# A nanobody against aspartate 1-decarboxylase, residue by residue

The nanobody covered a patch of bacterial aspartate 1-decarboxylase made of strands and their adjoining loops, a surface mixing hydrophobic side chains, exposed backbone and charges of both signs. All structures and binding effects described here came from computation rather than measurement.

Target sequence: MLREMCKSKIHGATVTETNLEYNGSITIDKSLLTAVDILHYERVQVLNINNGTRVETYVIEGEQDSGIICLNGAAARWAQPGDRVIIIAYCLINNKDAIGWKPKIILVDAKNKLIKNLPT

Starting binder sequence: EVQLVESGGGVVQPGGSLRLSCAASGFSVSDNLMYWYRQAAGIERELIARIFVGGITDYVDSVKGRFTISRDNSENTMYLQMNSLRAEDTGLYYCAKLLIDENGGTMRIWGQGTLVTVSS

Here is the predicted structure of the unmutated complex.
């Protein structure tokens, strides 16, 4: 049996830009991606704290230490710069490996800088 | 077309002040994450300040408390107020923006730079 488990989470990121007419994706500062083990093109959920929406898309790697968090495509319809978001990646692992599993979770400040890694 | 033009550089004595301007065209400064960089001779450009869409600002430690980033949306212009200038602040000052392409990729757009010389 496979279980879908939280692999990675970026908590409290601030949307810096939206582009409705672009190809659907989320551009994320590479420093944050590295900190939580999210790859270019990896599927993520984006939960908007300000309005309660939840969308799925894939990641585009943004310039390291830029602070960029940019929603592209139709998801941008329900977001605006300044919104706070939670970005989650999941993985499929065998039931045996799911027991004692520990995701990589970070908190970020309003400037999209790492505050701390959360222990699991 | 996105363009950035810096101005306001000059020669100033240690402890003096200058106000740099970054005039933007092809986009609104109020809707974008914007950056100031500087480049001393023989050194790579370094980020010194950024301003987020909501007006939150961020500074490197070496300029914090001395430099203030701001913007005037009616003039579509970003400013850098530099106070208590030191000899080590000498260099070319650039404003910058990340351009997001239709696939979510990032590319940094620069102005031409304005020279600041701090000398007695």

Numbering runs sequentially along each chain and follows no antibody scheme. Of the binder's three recognition loops, CDR1 lay by target S66, CDR2 reached T16, P81, K111 and K113, and CDR3 spanned Y22, E63 and I68. Each trial was compared with the parent sequence, meaning the best design up to that point.

## Trial 1: R50F

Binder R50, in CDR2, hydrogen-bonded to the backbone of target S66, despite lying near the similarly charged K113. In the R50F variant, predicted recognition of the target was far poorer. The binder could no longer be placed reliably. Phenylalanine cannot donate that hydrogen bond, which probably mattered more than any relief of repulsion.

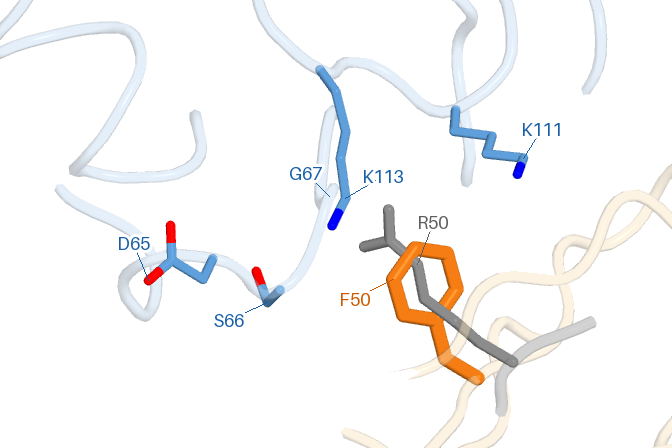
R50F near target D65, S66, G67, K111 and K113, with the old side chain gray, the new one orange and target residues blue. In every panel, a dashed line is a polar contact in that particular model; only those that persist from model to model count as bonds in the text.

## Trial 2: E102P

Binder E102, in CDR3, rested against target Y22 and bonded backbone to backbone with N23. E102P was predicted to be affinity-enhancing and entered the parent sequence. Proline kept the same contacts, so its ring may have helped by holding the loop in its binding shape.

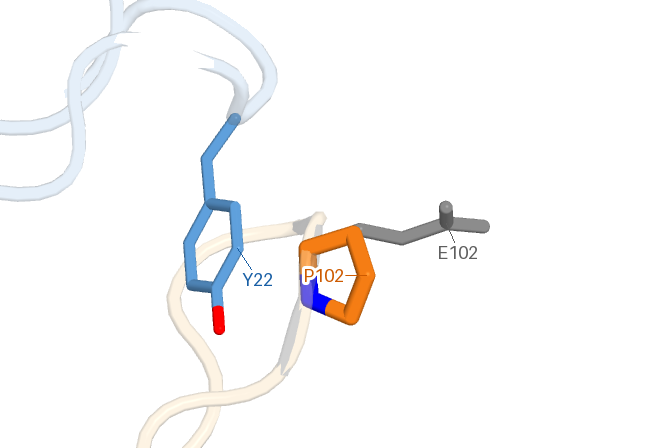
E102P beside target Y22.

## Trial 3: I100L

Binder I100, in CDR3, nestled among target Y22, I68 and C70, with its backbone hydrogen-bonded to Y22. I100L greatly weakened computed affinity. No dependable binding arrangement emerged. Leucine is just as large but branches farther from the backbone, suggesting that shape mattered here beyond hydrophobicity.

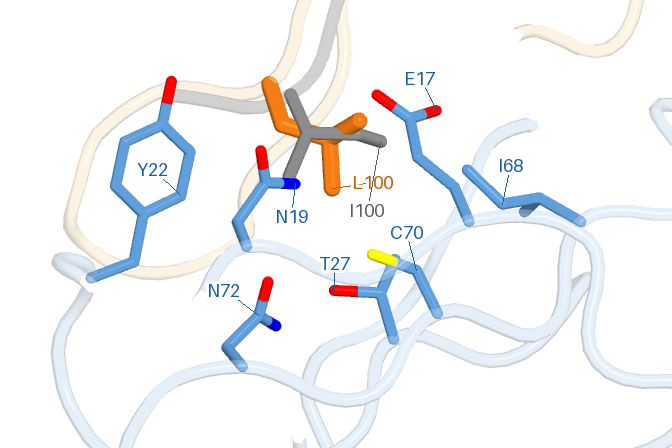
I100L among target residues including Y22, I68 and C70.

## Trial 4: S30R

Binder S30, in CDR1, had no lasting contact with the target. The S30R form was predicted to grip about as tightly, and the parent sequence stayed unchanged. Arginine found no steady partner either, which likely explains the tolerance. Elsewhere, binder F52 gained contact with target G67, while binder T57 lost its backbone hydrogen bond to K111.

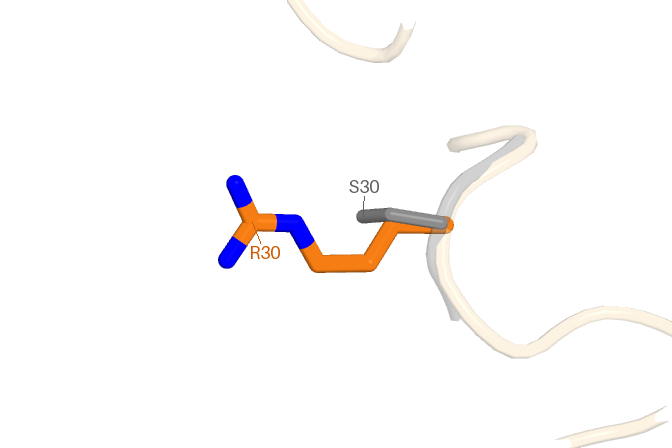
S30R, with no target residue near enough to be drawn.

## Trial 5: P102L

Binder P102 leaned on target Y22 and maintained the backbone bond with N23. In the P102L variant, modelled recognition was far poorer. Leucine preserved these interactions, so the contacts did not explain the loss. Proline's advantage over both glutamate and leucine was consistent with a benefit from loop stiffness.

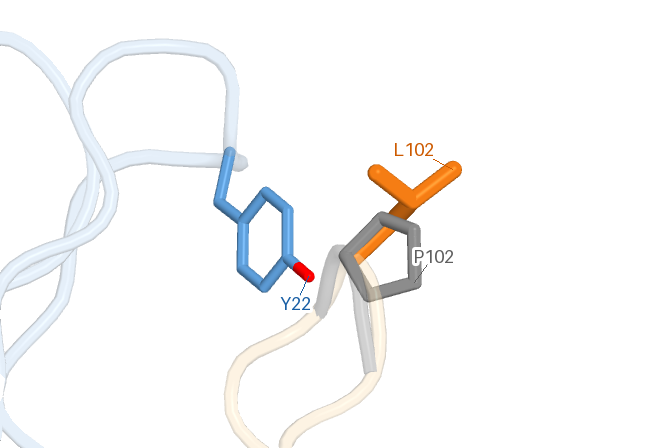
P102L beside target Y22.

## Trial 6: Y35V

Binder Y35, in CDR1, lay against target S66 and hydrogen-bonded to its backbone. Y35V was computed to be affinity-reducing. Valine made no consistent contact, and binder L33 lost touch with target T16. A short side chain without a hydroxyl presumably could neither reach nor bond to the S66 loop.

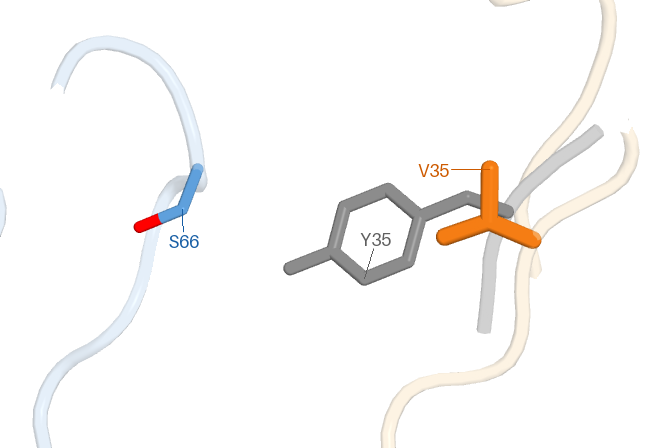
Y35V near target S66.

## Trial 7: L33F

Binder L33, also in CDR1, touched target T16 and G67. L33F sharply weakened predicted affinity. The binder's position became uncertain, perhaps because a rigid aromatic ring was too bulky for the space leucine had occupied.

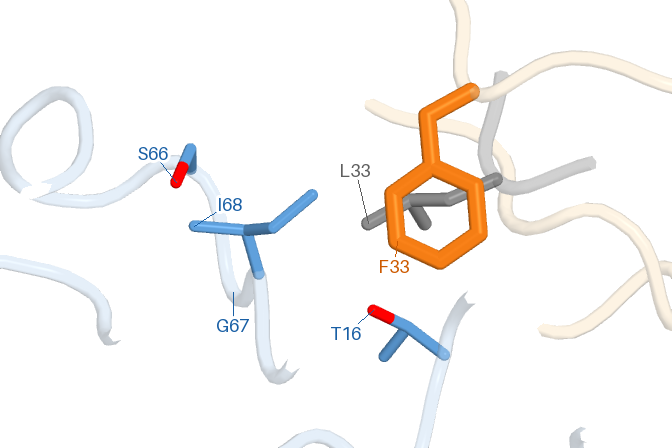
L33F with target T16, S66, G67 and I68.

## Trial 8: K97R

Binder K97, in CDR3, formed a salt bridge with target E17. The K97R form was expected to grip far less tightly. Arginine retained the positive charge but made no stable target contact. Its broad, flat tip may not have fitted where lysine's compact amino group met E17.

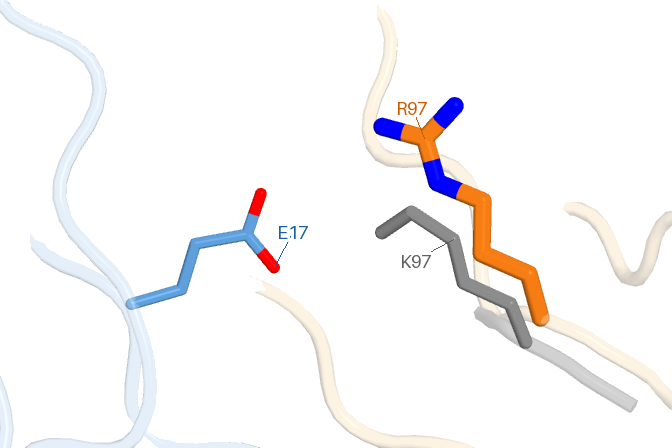
K97R near target E17.

## Trial 9: R50L and D101W

Binder R50 hydrogen-bonded to the backbones of target S66 and K111, while D101, in CDR3, only grazed target Y22. With both replacements, predicted recognition was far poorer. The complex had no well-defined arrangement. Losing arginine's hydrogen bonds would fit the R50F result, but the effect of the bulky tryptophan could not be separated out.

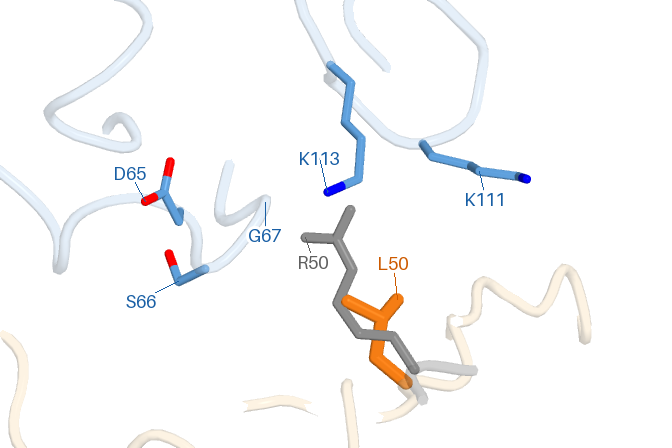
R50L near target D65, S66, G67, K111 and K113.

## Trial 10: D58T

Binder D58, in CDR2, sat against target K111 and formed salt bridges with K111 and K113. D58T was predicted to be strongly affinity-reducing. No trustworthy placement was found, plausibly because neutral threonine left the lysines without their acidic partner.

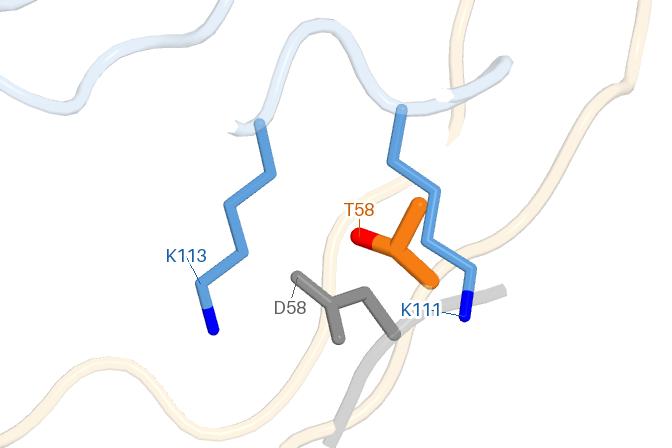
D58T near target K111 and K113.

## Trial 11: G104S

Binder G104, in CDR3, hydrogen-bonded through its backbone to target T27. G104S greatly weakened modelled affinity. How this variant would sit on the target was unclear. Glycine permits close approaches and backbone angles that other residues resist, so even serine may have crowded the target or distorted the loop.

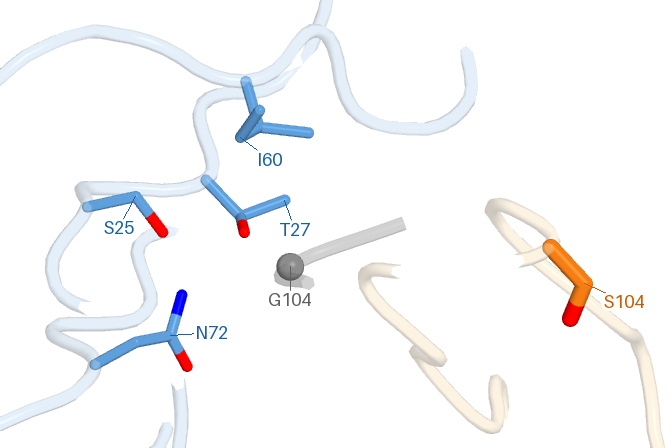
G104S laid onto the parent sequence's pose, with target S25, T27, I60 and N72.

## Trial 12: L33I

Binder L33, in contact with target T16 and G67, was replaced by its isomer. The L33I form was predicted to grip less tightly. Isoleucine kept T16 but lost G67; binder F52 also lost T16, although L98 gained contact with target S66. Taken with L33F, this suggested a space suited to both the size and the branching of leucine.

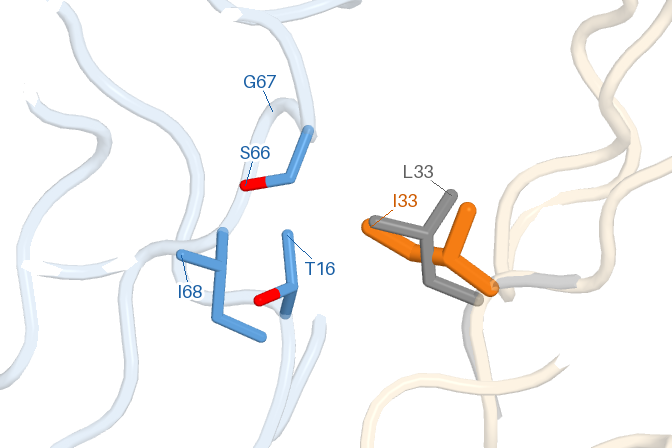
L33I with target T16, S66, G67 and I68.

## Trial 13: F52P and P102E

Binder F52, in CDR2, pressed against target T16 and K111, while P102 engaged Y22 and N23. In the double variant, computed recognition was poorer. E102 kept its position's contacts, but P52 held none steadily. Binder T57 lost its bond to target K111, and R50 no longer lay near K113. Trial 2 implied a cost for restoring glutamate, leaving the added cost of losing the aromatic ring uncertain.

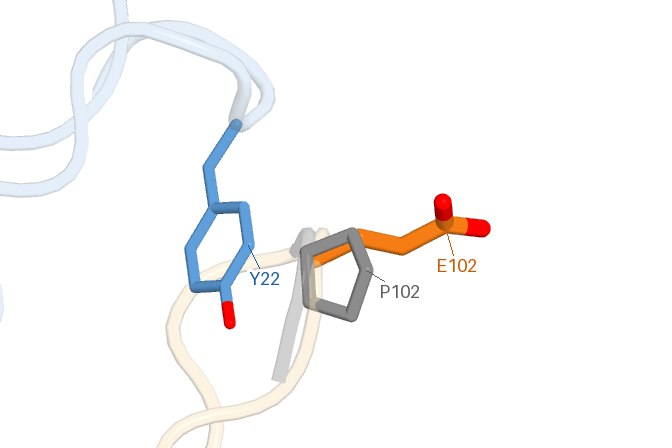
P102E beside target Y22.

## Trial 14: D58E

This replacement lengthened binder D58, the acidic partner of target K111 and K113, by one carbon. D58E was computed to be strongly affinity-reducing. The variant could not be positioned with confidence. Charge alone was apparently insufficient, and the longer side chain may have overshot the lysines.

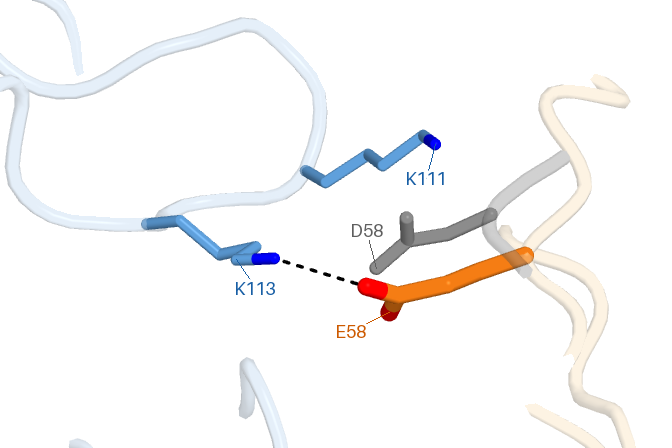
D58E near target K111 and K113.

## Trial 15: D58Q

Here binder D58, salt-bridged to target K111 and K113, gave way to a neutral amide. D58Q severely weakened predicted affinity. The binding geometry was again unresolved. With threonine and glutamate also disfavored, the site seemed to need both negative charge and short reach.

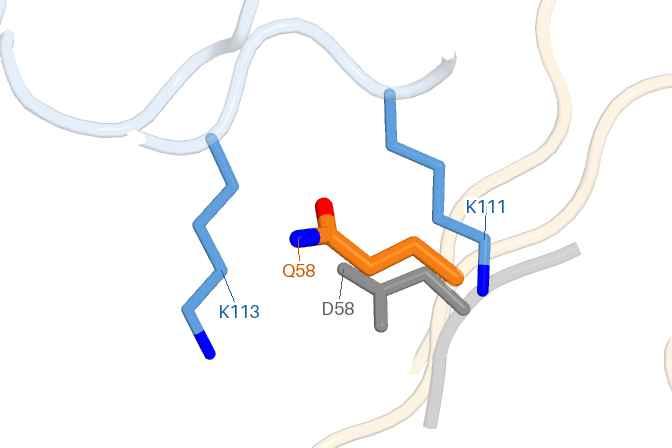
D58Q near target K111 and K113.

## Trial 16: L98F

Binder L98, in CDR3, rested on target E63 and I68. The L98F form was expected to grip far less tightly. Phenylalanine kept those contacts and added S66, but binder F52 lost target T16. The larger ring may have nudged the interface out of alignment, so an added contact need not mean a better fit.

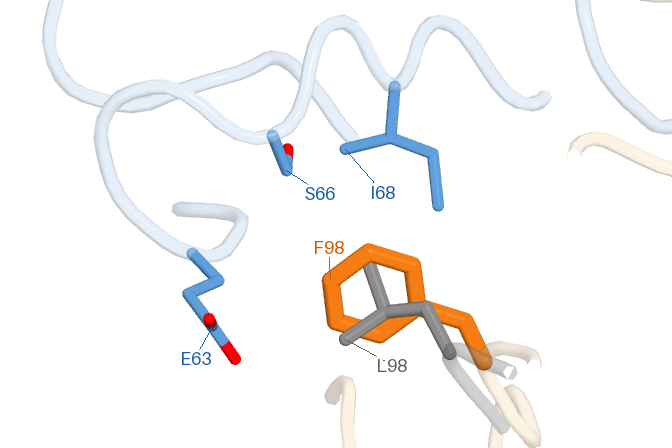
L98F with target E63, S66 and I68.

## Trial 17: V53P

Binder V53, in CDR2, touched target P81. In the V53P variant, predicted recognition was better, and the replacement joined E102P in the parent sequence. Proline kept P81 and also reached T16. Its compact ring probably fitted this surface more closely and may have steadied the loop.

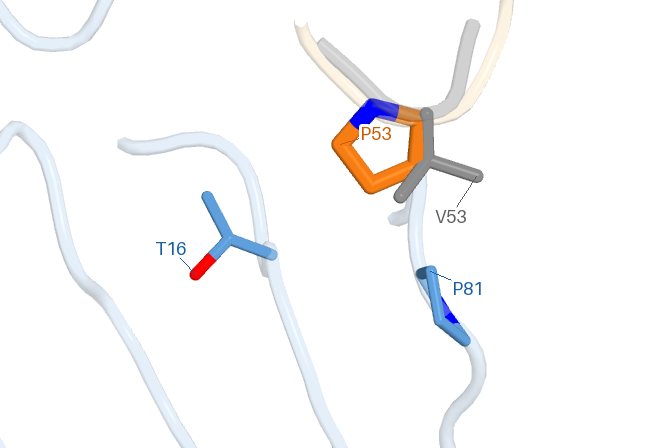
V53P with target T16 and P81.

## Trial 18: N32H and G54R

Binder N32, in CDR1, only brushed target E17, and G54, in CDR2, had no persistent contact. The pair was predicted to be affinity-enhancing, and both were kept. H32 settled against E17, while R54 lay on target G82 and formed a salt bridge with D83. Binder L33 gained contact with target I68, and R50 lost a hydrogen bond to the D65 backbone. Broader coverage probably helped, but neither replacement was tested alone.

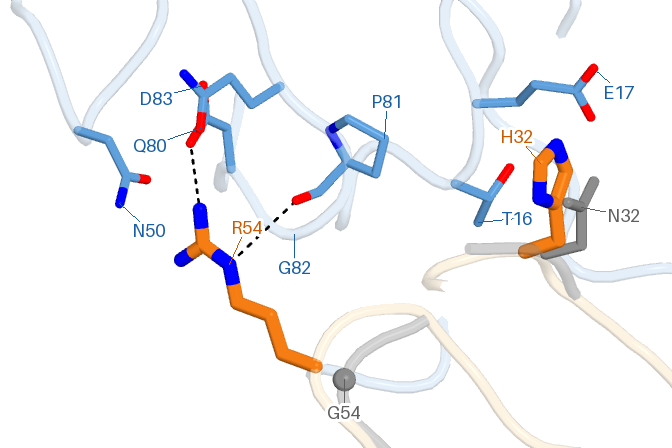
G54R and N32H with target residues including E17, G82 and D83.

## The final design

The best design overall carried N32H, V53P, G54R and E102P. It was predicted to bind far better than the starting sequence, with a confidently modelled interface.

Final binder sequence: EVQLVESGGGVVQPGGSLRLSCAASGFSVSDHLMYWYRQAAGIERELIARIFPRGITDYVDSVKGRFTISRDNSENTMYLQMNSLRAEDTGLYYCAKLLIDPNGGTMRIWGQGTLVTVSS

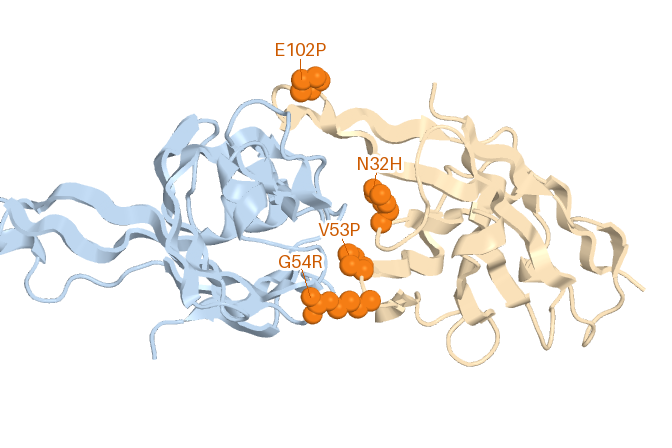
The whole final complex, with the target pale blue, the binder pale orange and side chains that differ from the start as orange spheres.

## What this target wants from a binder

The predictions favored precisely shaped aliphatic side chains at the hydrophobic center: leucine at binder positions 33 and 98 and isoleucine at 100, gathered around target I68. Aromatic replacements at 33 and 98, and altered branching at 33 and 100, were disfavored.

Around that center, they favored polar groups with suitable reach. Binder Y35 and R50 bonded to the backbone of target S66, D58 paired with K111 and K113, and K97 paired with E17. Even the charge-preserving D58E and K97R were costly. Binder H32 and R54, favored as a pair, added contact with target E17 and D83.

In the loops, the predictions favored proline at binder positions 53 and 102 and glycine at 104. Overall, they supported stiffening loops and engaging nearby target residues, while avoiding replacements that reshape side chains already closely fitted or remove established hydrogen bonds and salt bridges.